# Editing a minibinder against a Belnapia family 16 glycosyl hydrolase

A loop tryptophan, touched by two helices of the binder, marks this site on a family 16 glycosyl hydrolase from Belnapia. All structures and binding outcomes here are computed predictions, not assay results.

Target: MANFFETFSRGVGQLNHTWGKIDASVAGQVTLTGNSGMMQWPSGASAGNGYGHYEVVASLKGNQAGPAILLWPGNDKWPGNEMDLAEIHNGNVYGTAHHKTSTGGDGYRTVTYSGVDESKPHKYTLDWTPGKLVFGVDGRTYGTITKNVGKDFEHGGIDAVFGALNNNSHTSVTVYEMSYTDTWMW

Starting 63-residue binder: MTKDEMIQELIEQGAEELGLDVEDFRAAYVASLPDNPTEDDIKSGFIQIVFRKRIEKREAEEQ

Structure prediction before any mutation:
């Protein structure tokens, strides 16, 4: 059973922190335009999102940078172990894993989802296990990152803050489902 | 830590890590925050500005 499962049948639901222009008026989806976002936000405590399986069903429109599906470090430290299930830039949709470098800077690696039309609804997935991130779309694995992978809170690292945002007046994000399962049986 | 100290720390971290002028970053970030922001607003505003500045930086570096 998912530790977190949201279908937006009643507005933004469990995405309890929102900013900017959000359209939750259509049951089963939330649309983010302009500079806007929604996060499953802990109330001063950890989110409880660690190792496991993350899914977002979304469409990302505008064919330019702005949309993001993200796991942000819940320890309020940045740079850090931000993990993005989906971002776009110039017709490319990709996942990104960030880390804090030895000099304190923001390092990252990407996994390009070649052939995915991000303007259509797709299921973007991330499997986060010790030392390993597996990025997928619609049940297909697109890449694996094993360098600089962060630990979760129970193993000395971070809790992830799960959400979506849009950051461009010419783009939008429509989210249909979000889930997290902390069991190895996802 | 006070809200003002939190904002100042995020400005310094964001500008340094993105290689941006501190005062340009401050102006953009502070302008994006509501009046009398909560701690949650400060954090989500920082996320938003980081993504915007990454996009701008990437676009400037392409050609």
């Amino acid at each position: 059973m998912a530790n977190f499962f949201e279908t937006f049948s009643r507005g933004v639901g469990q995405l309890n922190h929102t900013w900017g222009k959000i359209d939750a008026s259509v049951a089963g989806q939330v649309t983010l335009t302009g500079n806007s976002g929604m996060m499953q936000w802990p109330s001063g405590a950890s989110a409880g999102n660690g190792y496991g399986h993350y899914e977002v069903v979304a469409s990302l429109k505008g064919n330019q940078a702005g949309p993001a599906i993200l796991l942000w470090p819940g320890n309020d430290k940045w740079p850090g172990n931000e993990m993005d299930l989906a971002e776009i830039h110039n017709g490319n949709v990709y996942g990104t894993a960030h880390h804090k470098t030895s000099t304190g800077g923001d390092g990252y690696r990407t996994v390009t989802y070649s052939g995915v039309d991000e303007s259509k609804p797709h299921k973007y997935t991330l499997d986060w296990t010790p030392g390993k991130l597996v990025f997928g779309v619609d049940g297909r694995t697109y890449g694996t990152i094993t360098k600089n992978v962060g630990k979760d809170f129970e193993h000395g690292g971070i809790d992830a803050v799960f959400g979506a945002l849009n950051n461009n007046s010419h783009t939008s994000v429509t989210v249909y489902e979000m889930s997290y399962t902390d069991t190895w049986m996802w | 830590m006070t809200k003002d100290e939190m904002i100042q720390e995020l400005i310094e971290q964001g500008a340094e890590e993105l290689g941006l002028d501190v005062e340009d970053f401050r102006a953009a970030y502070v302008a994006s925050l509501p009046d009398n922001p909560t701690e949650d607003d400060i954090k989500s505003g920082f996320i938003q500005i980081v993504f915007r500045k990454r996009i701008e930086k990437r676009e400037a570096e392409e050609q």

Each mutant edits the incumbent, the best binder so far, and is compared with it. The starting binder holds that place until a mutant replaces it.

## Q13G

Problem: Binder Q13, in helix 1, only grazes target W78 and P79. Is Q13G worth making?

Solution: Not for binding; little change is expected, so the incumbent stays. Glycine makes no lasting contact, and the glutamine probably contributes little.

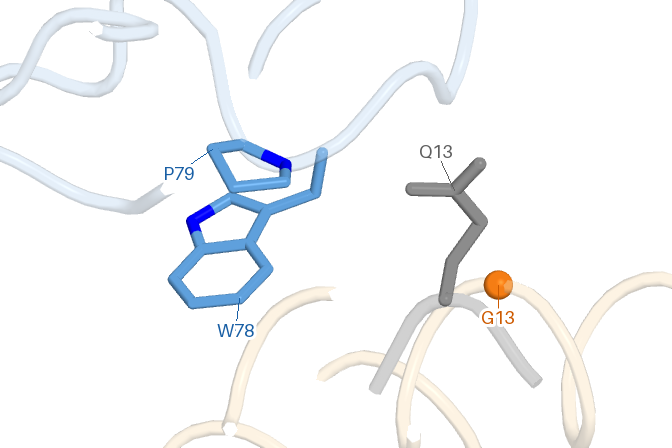
Q13G near target W78 and P79, with the old side chain gray, the new orange and target residues blue. The close-ups each come from a single predicted structure, whose polar contacts are dashed; the text counts only contacts that most of the models share.

## K43H/F51D

Problem: In helix 3, binder K43 touches target W41 and salt-bridges D76, while binder F51 nestles against target A68, L70, W72, E82 and L165. Does K43H/F51D favour or disfavour complex formation?

Solution: Formation is predicted to be disfavoured. Histidine keeps only W41. Aspartate hydrogen-bonds to target N167 but abandons the largely hydrophobic patch and sits near negatively charged E87. Either edit could be responsible.

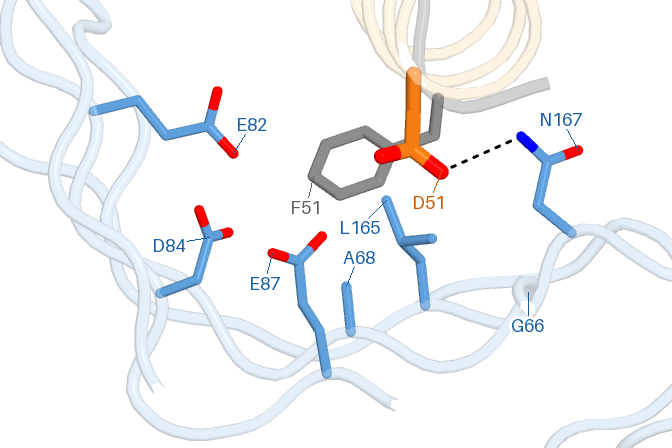
F51D near target A68, E87, L165 and N167.

## R52K

Problem: Binder R52, in helix 3, hydrogen-bonds to target N167. Is the effect of R52K on affinity positive, negative or null?

Solution: Negative, by prediction, although binder R54 gains a salt bridge to target E87. Lysine merely brushes N167, suggesting that arginine's reach and hydrogen bonding matter beyond its charge.

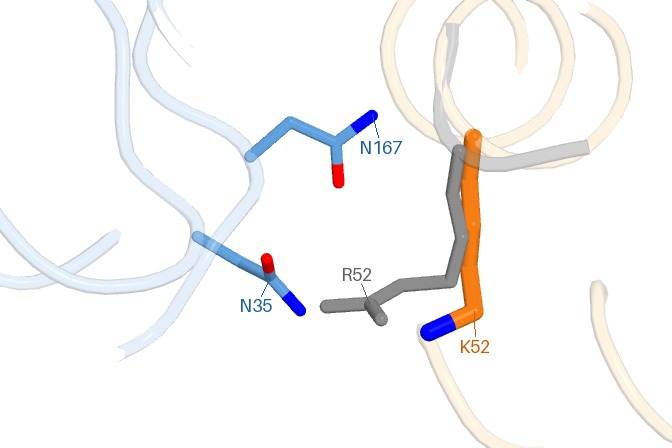
R52K near target N35 and N167.

## S44R

Problem: Binder S44, in helix 3, hydrogen-bonds to target H17 and touches W19. Does S44R tighten or loosen the modelled complex?

Solution: It loosens the modelled complex. Arginine touches both rings and bonds to the backbone of target T18, which apparently cannot replace the lost H17 bond.

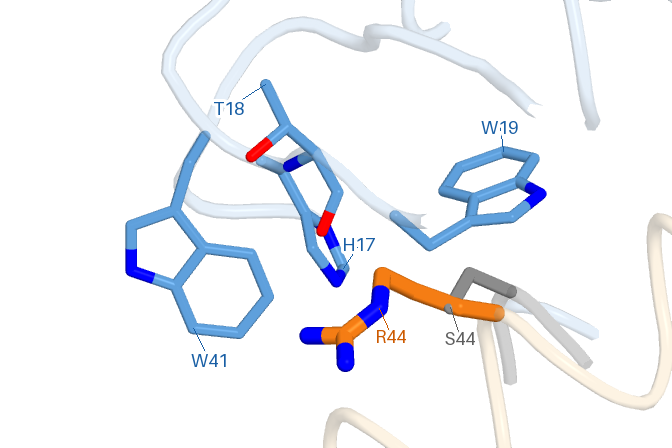
S44R near target H17, T18 and W19.

## I47L/R52H

Problem: In helix 3, binder I47 rests on target W72, and binder R52 bonds to target N167. Is I47L/R52H worthwhile?

Solution: Probably not; binding is predicted to fall. Leucine adds target W19, M39, L70 and L165, but histidine scarcely reaches N167. That lost bond is a plausible cause, as with R52K, though leucine's own effect is unresolved.

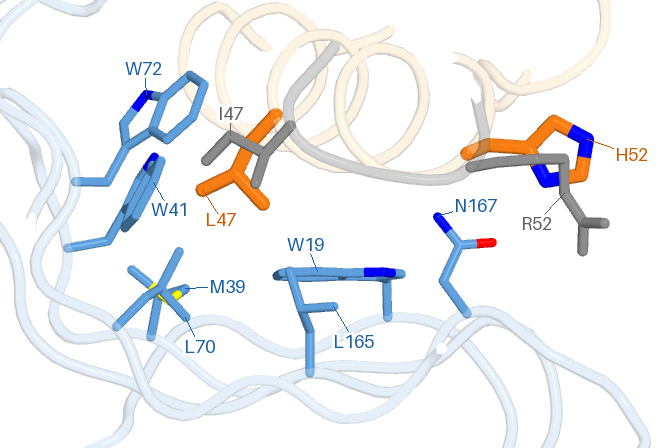
I47L/R52H near target W19, W72 and N167.

## Q48L

Problem: Binder Q48, in helix 3, lies against target W19 and N35 and hydrogen-bonds to W19, N167 and the N166 backbone. Is complex formation favoured or disfavoured by Q48L?

Solution: Strongly disfavoured in the model. Leucine retains the N35 contact and its own backbone's bond to N167. Its side chain cannot hydrogen-bond, which likely explains the drop.

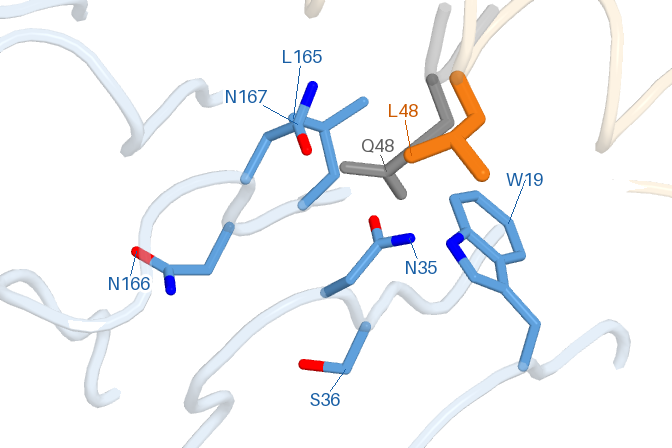
Q48L near target W19, N35, N166 and N167.

## S44M

Problem: S44M removes the binder hydroxyl that bonds to target H17. Is its effect on affinity positive, negative or null?

Solution: The predicted effect is negative. Methionine lies against target H17, W19 and M39, but wider contact again seems a poor trade for serine's bond.

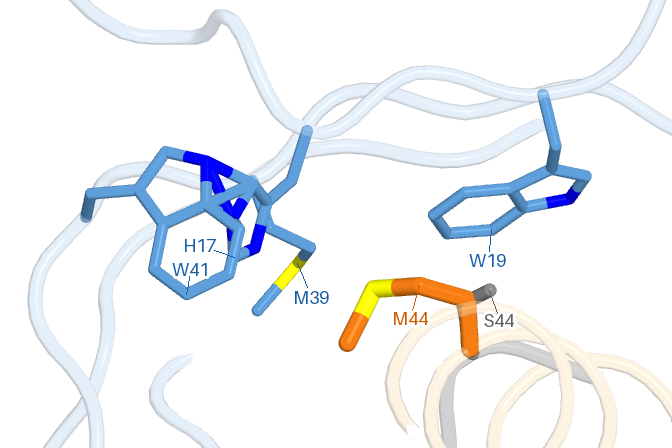
S44M near target H17, W19 and M39.

## E17D/R58G

Problem: Binder E17, in helix 1, touches target W78 and P79 and bonds to the G105 backbone. Binder R58, in helix 3, bonds to target Y94. Does E17D/R58G tighten or loosen the complex?

Solution: The computed complex loosens. The shorter aspartate keeps only P79, glycine loses Y94, and binder Q48 trades its bond to target N166 for one to N35. Any of these changes may contribute.

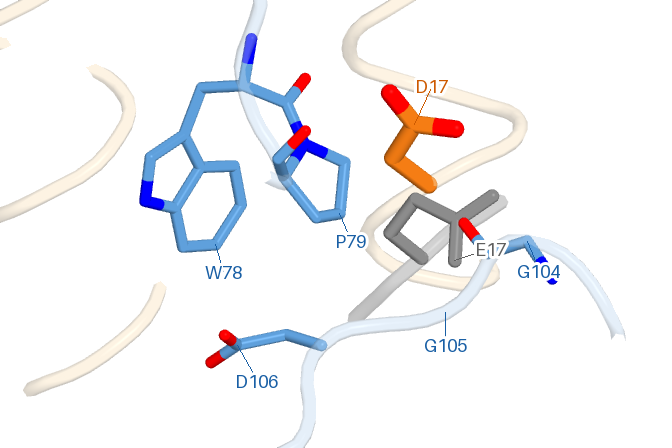
E17D near target W78, P79 and G105.

## D40F/R54F

Problem: In helix 3, binder D40 hydrogen-bonds to target W41. Binder R54 touches target W78, bonds to H98 and salt-bridges E82. Is D40F/R54F worth making?

Solution: Probably not; predicted binding falls sharply. The binder cannot be placed reliably, so no new contacts explain the result, though phenylalanine could supply none of those polar bonds.

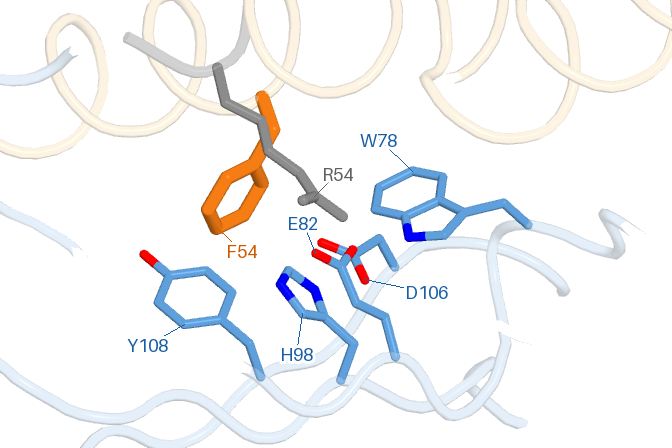
R54F with target W78, E82 and H98.

## K43V/S44W

Problem: Binder K43 meets target W41 and D76, and binder S44 meets target H17 and W19. Does K43V/S44W favour or disfavour complex formation?

Solution: Formation is predicted to be heavily disfavoured. No trustworthy bound arrangement emerges, so a lost salt bridge and crowding by tryptophan remain guesses.

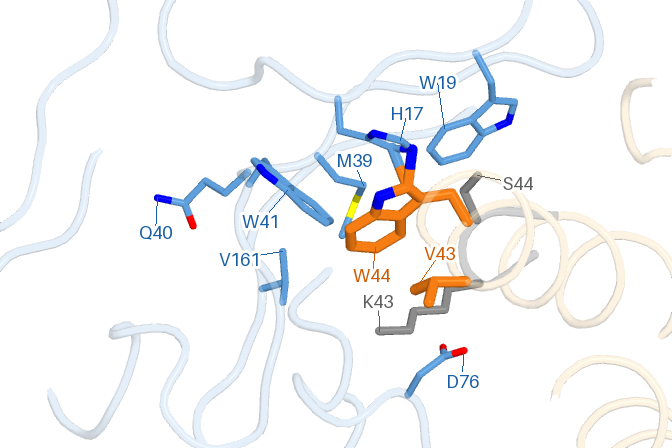
K43V/S44W with target H17, W19, W41 and D76.

## S44H/Q48L

Problem: Binder S44 and Q48 together bond to target H17, W19, N166 and N167. Is the effect of S44H/Q48L on affinity positive, negative or null?

Solution: Strongly negative in the prediction, with the binder's placement uncertain. Q48L alone incurs a large penalty and may suffice; histidine's share is unknown.

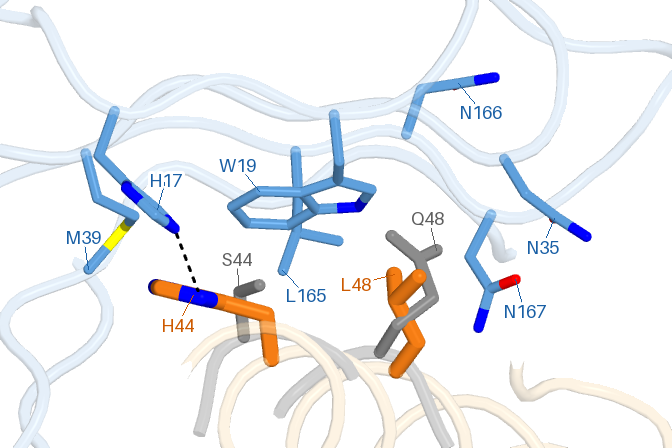
S44H/Q48L with target H17, W19 and N167.

## E17K/R54F

Problem: Binder E17 contacts target W78, P79 and G105, while binder R54 contacts target W78, E82 and H98. Does E17K/R54F tighten or loosen the complex?

Solution: It loosens the modelled complex. Lysine touches only P79, and phenylalanine meets target H98 and Y108 without arginine's polar bonds. Binder F46 and F51 also lose target W78 and W72, respectively. This pair alone cannot apportion the loss.

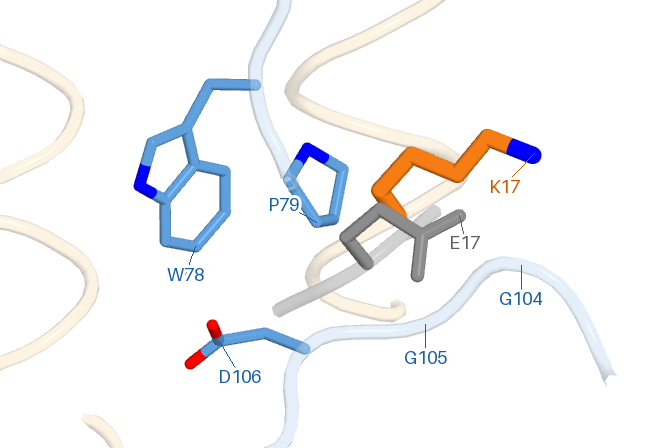
E17K near target W78, P79 and G105.

## Q48R

Problem: Binder Q48 hydrogen-bonds to target W19, N166 and N167. Is Q48R worth making?

Solution: Probably not; a large fall in binding is predicted. Arginine still lies against target W19 and N35, but only its backbone bond to N167 survives. Like leucine, it apparently cannot replace an amide that both donates and accepts hydrogen bonds.

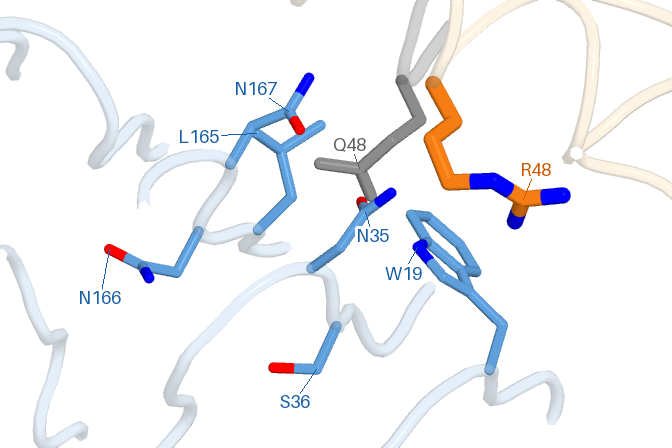
Q48R near target W19, N35 and N167.

## R54Y

Problem: Binder R54 leans on target W78, pairs with E82 and bonds to H98. Is complex formation favoured or disfavoured by R54Y?

Solution: Disfavoured, by prediction, even though binder Q13 gains a bond to the target D76 backbone. Tyrosine touches target H98 and Y108 but forms no salt bridge. This acidic region probably prefers a positive charge.

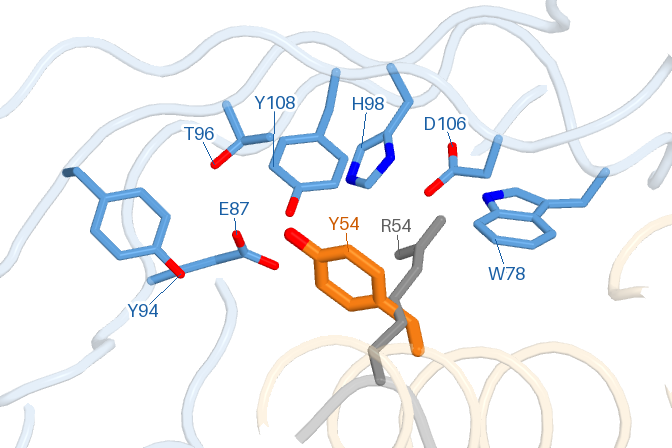
R54Y near target W78, H98 and Y108.

## E17K

Problem: Binder E17 lies against target W78 and P79 and bonds to the G105 backbone. Is the effect of E17K alone on affinity positive, negative or null?

Solution: The predicted effect is positive, and this mutant becomes the incumbent. Lysine keeps W78 and P79 and exchanges the G105 bond for contact with target G104, while binder R54 leaves target W78. Removing a negative charge near target D106 may help. The earlier E17K/R54F loss now points to R54F.

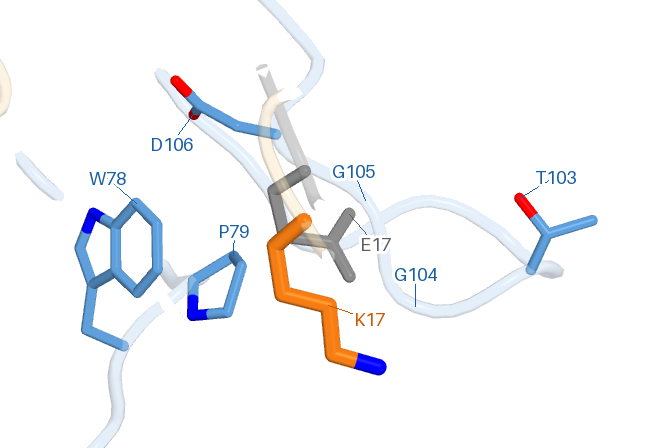
E17K near target W78, P79, G104 and D106.

## E16K/K17G

Problem: In helix 1, binder E16 has no stable target contact, while binder K17 touches target W78, P79 and G104. Does E16K/K17G tighten or loosen the complex?

Solution: It tightens the modelled complex, and both edits enter the incumbent. Binder K16 takes over target G104, and binder G17 forms a backbone-to-backbone hydrogen bond with target D106. Glycine may permit a closer approach, but neither edit is tested alone.

Elsewhere, binder E9 gains a salt bridge to target K77. Binder R54 regains target W78 and switches a salt bridge from target D106 to D84, which binder F51 stops touching.

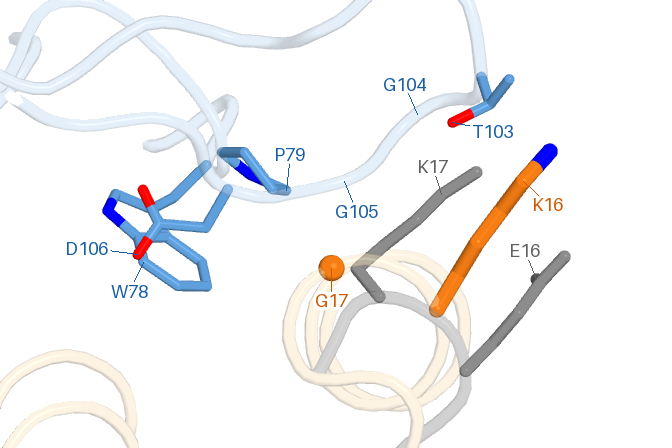
E16K/K17G near target W78, G104 and D106.

## V50Y

Problem: Binder V50, in helix 3, sits against target W72 and W78. Is V50Y worth making?

Solution: Probably not; binding is predicted to fall, so the incumbent stays. Tyrosine keeps W78 and bonds to target D106 but loses W72, and binder R54 slips off target W78. The larger ring may disrupt packing around the tryptophans.

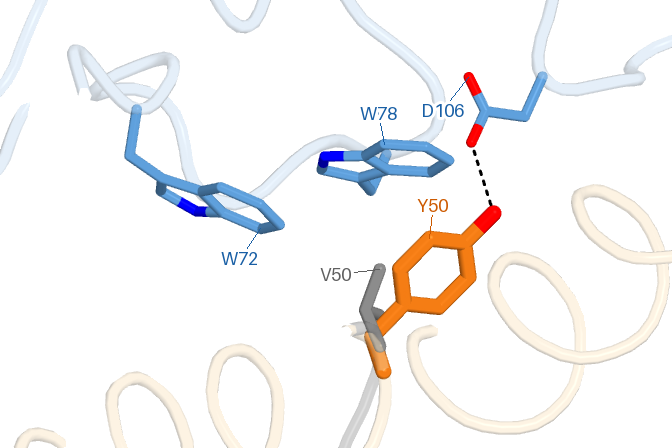
V50Y near target W72, W78 and D106.

## E16K/E17G, relative to the start

The overall best carries E16K/E17G and is predicted to bind far better than the starting binder, with a confidently modelled interface.

Final binder: MTKDEMIQELIEQGAKGLGLDVEDFRAAYVASLPDNPTEDDIKSGFIQIVFRKRIEKREAEEQ

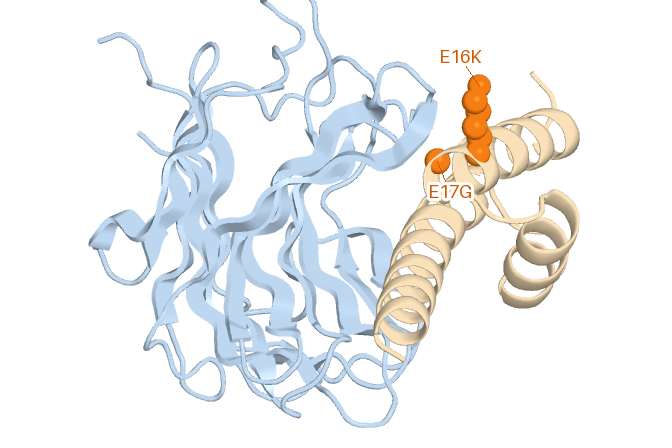
The whole complex, with the target pale blue, the binder pale orange and the E16K/E17G changes as orange spheres.

## What this target wants

The predictions favour an interface carried by binder helix 3. Its polar anchors are a small hydroxyl at 44 for target H17, glutamine at 48 for target W19 and N166, arginine at 52 for target N167, and arginine at 54 for target E82, D84, E87 and H98. Hydrophobic binder F46, I47, V50 and F51, with L18 from helix 1, cover the patch around target W72 and W78. Binder D40, K43 and R58 add flanking polar contacts whose separate worth is untested.

In helix 1, the predictions favour lysine at 16 with glycine at 17, replacing two acids beside target G104 to D106. They disfavour bulky residues at binder position 44, aromatics at 54, tyrosine at 50, lysine at 52 and especially leucine or arginine at 48. Extra contact seldom appears to repay the loss of a well-placed polar bond in helix 3.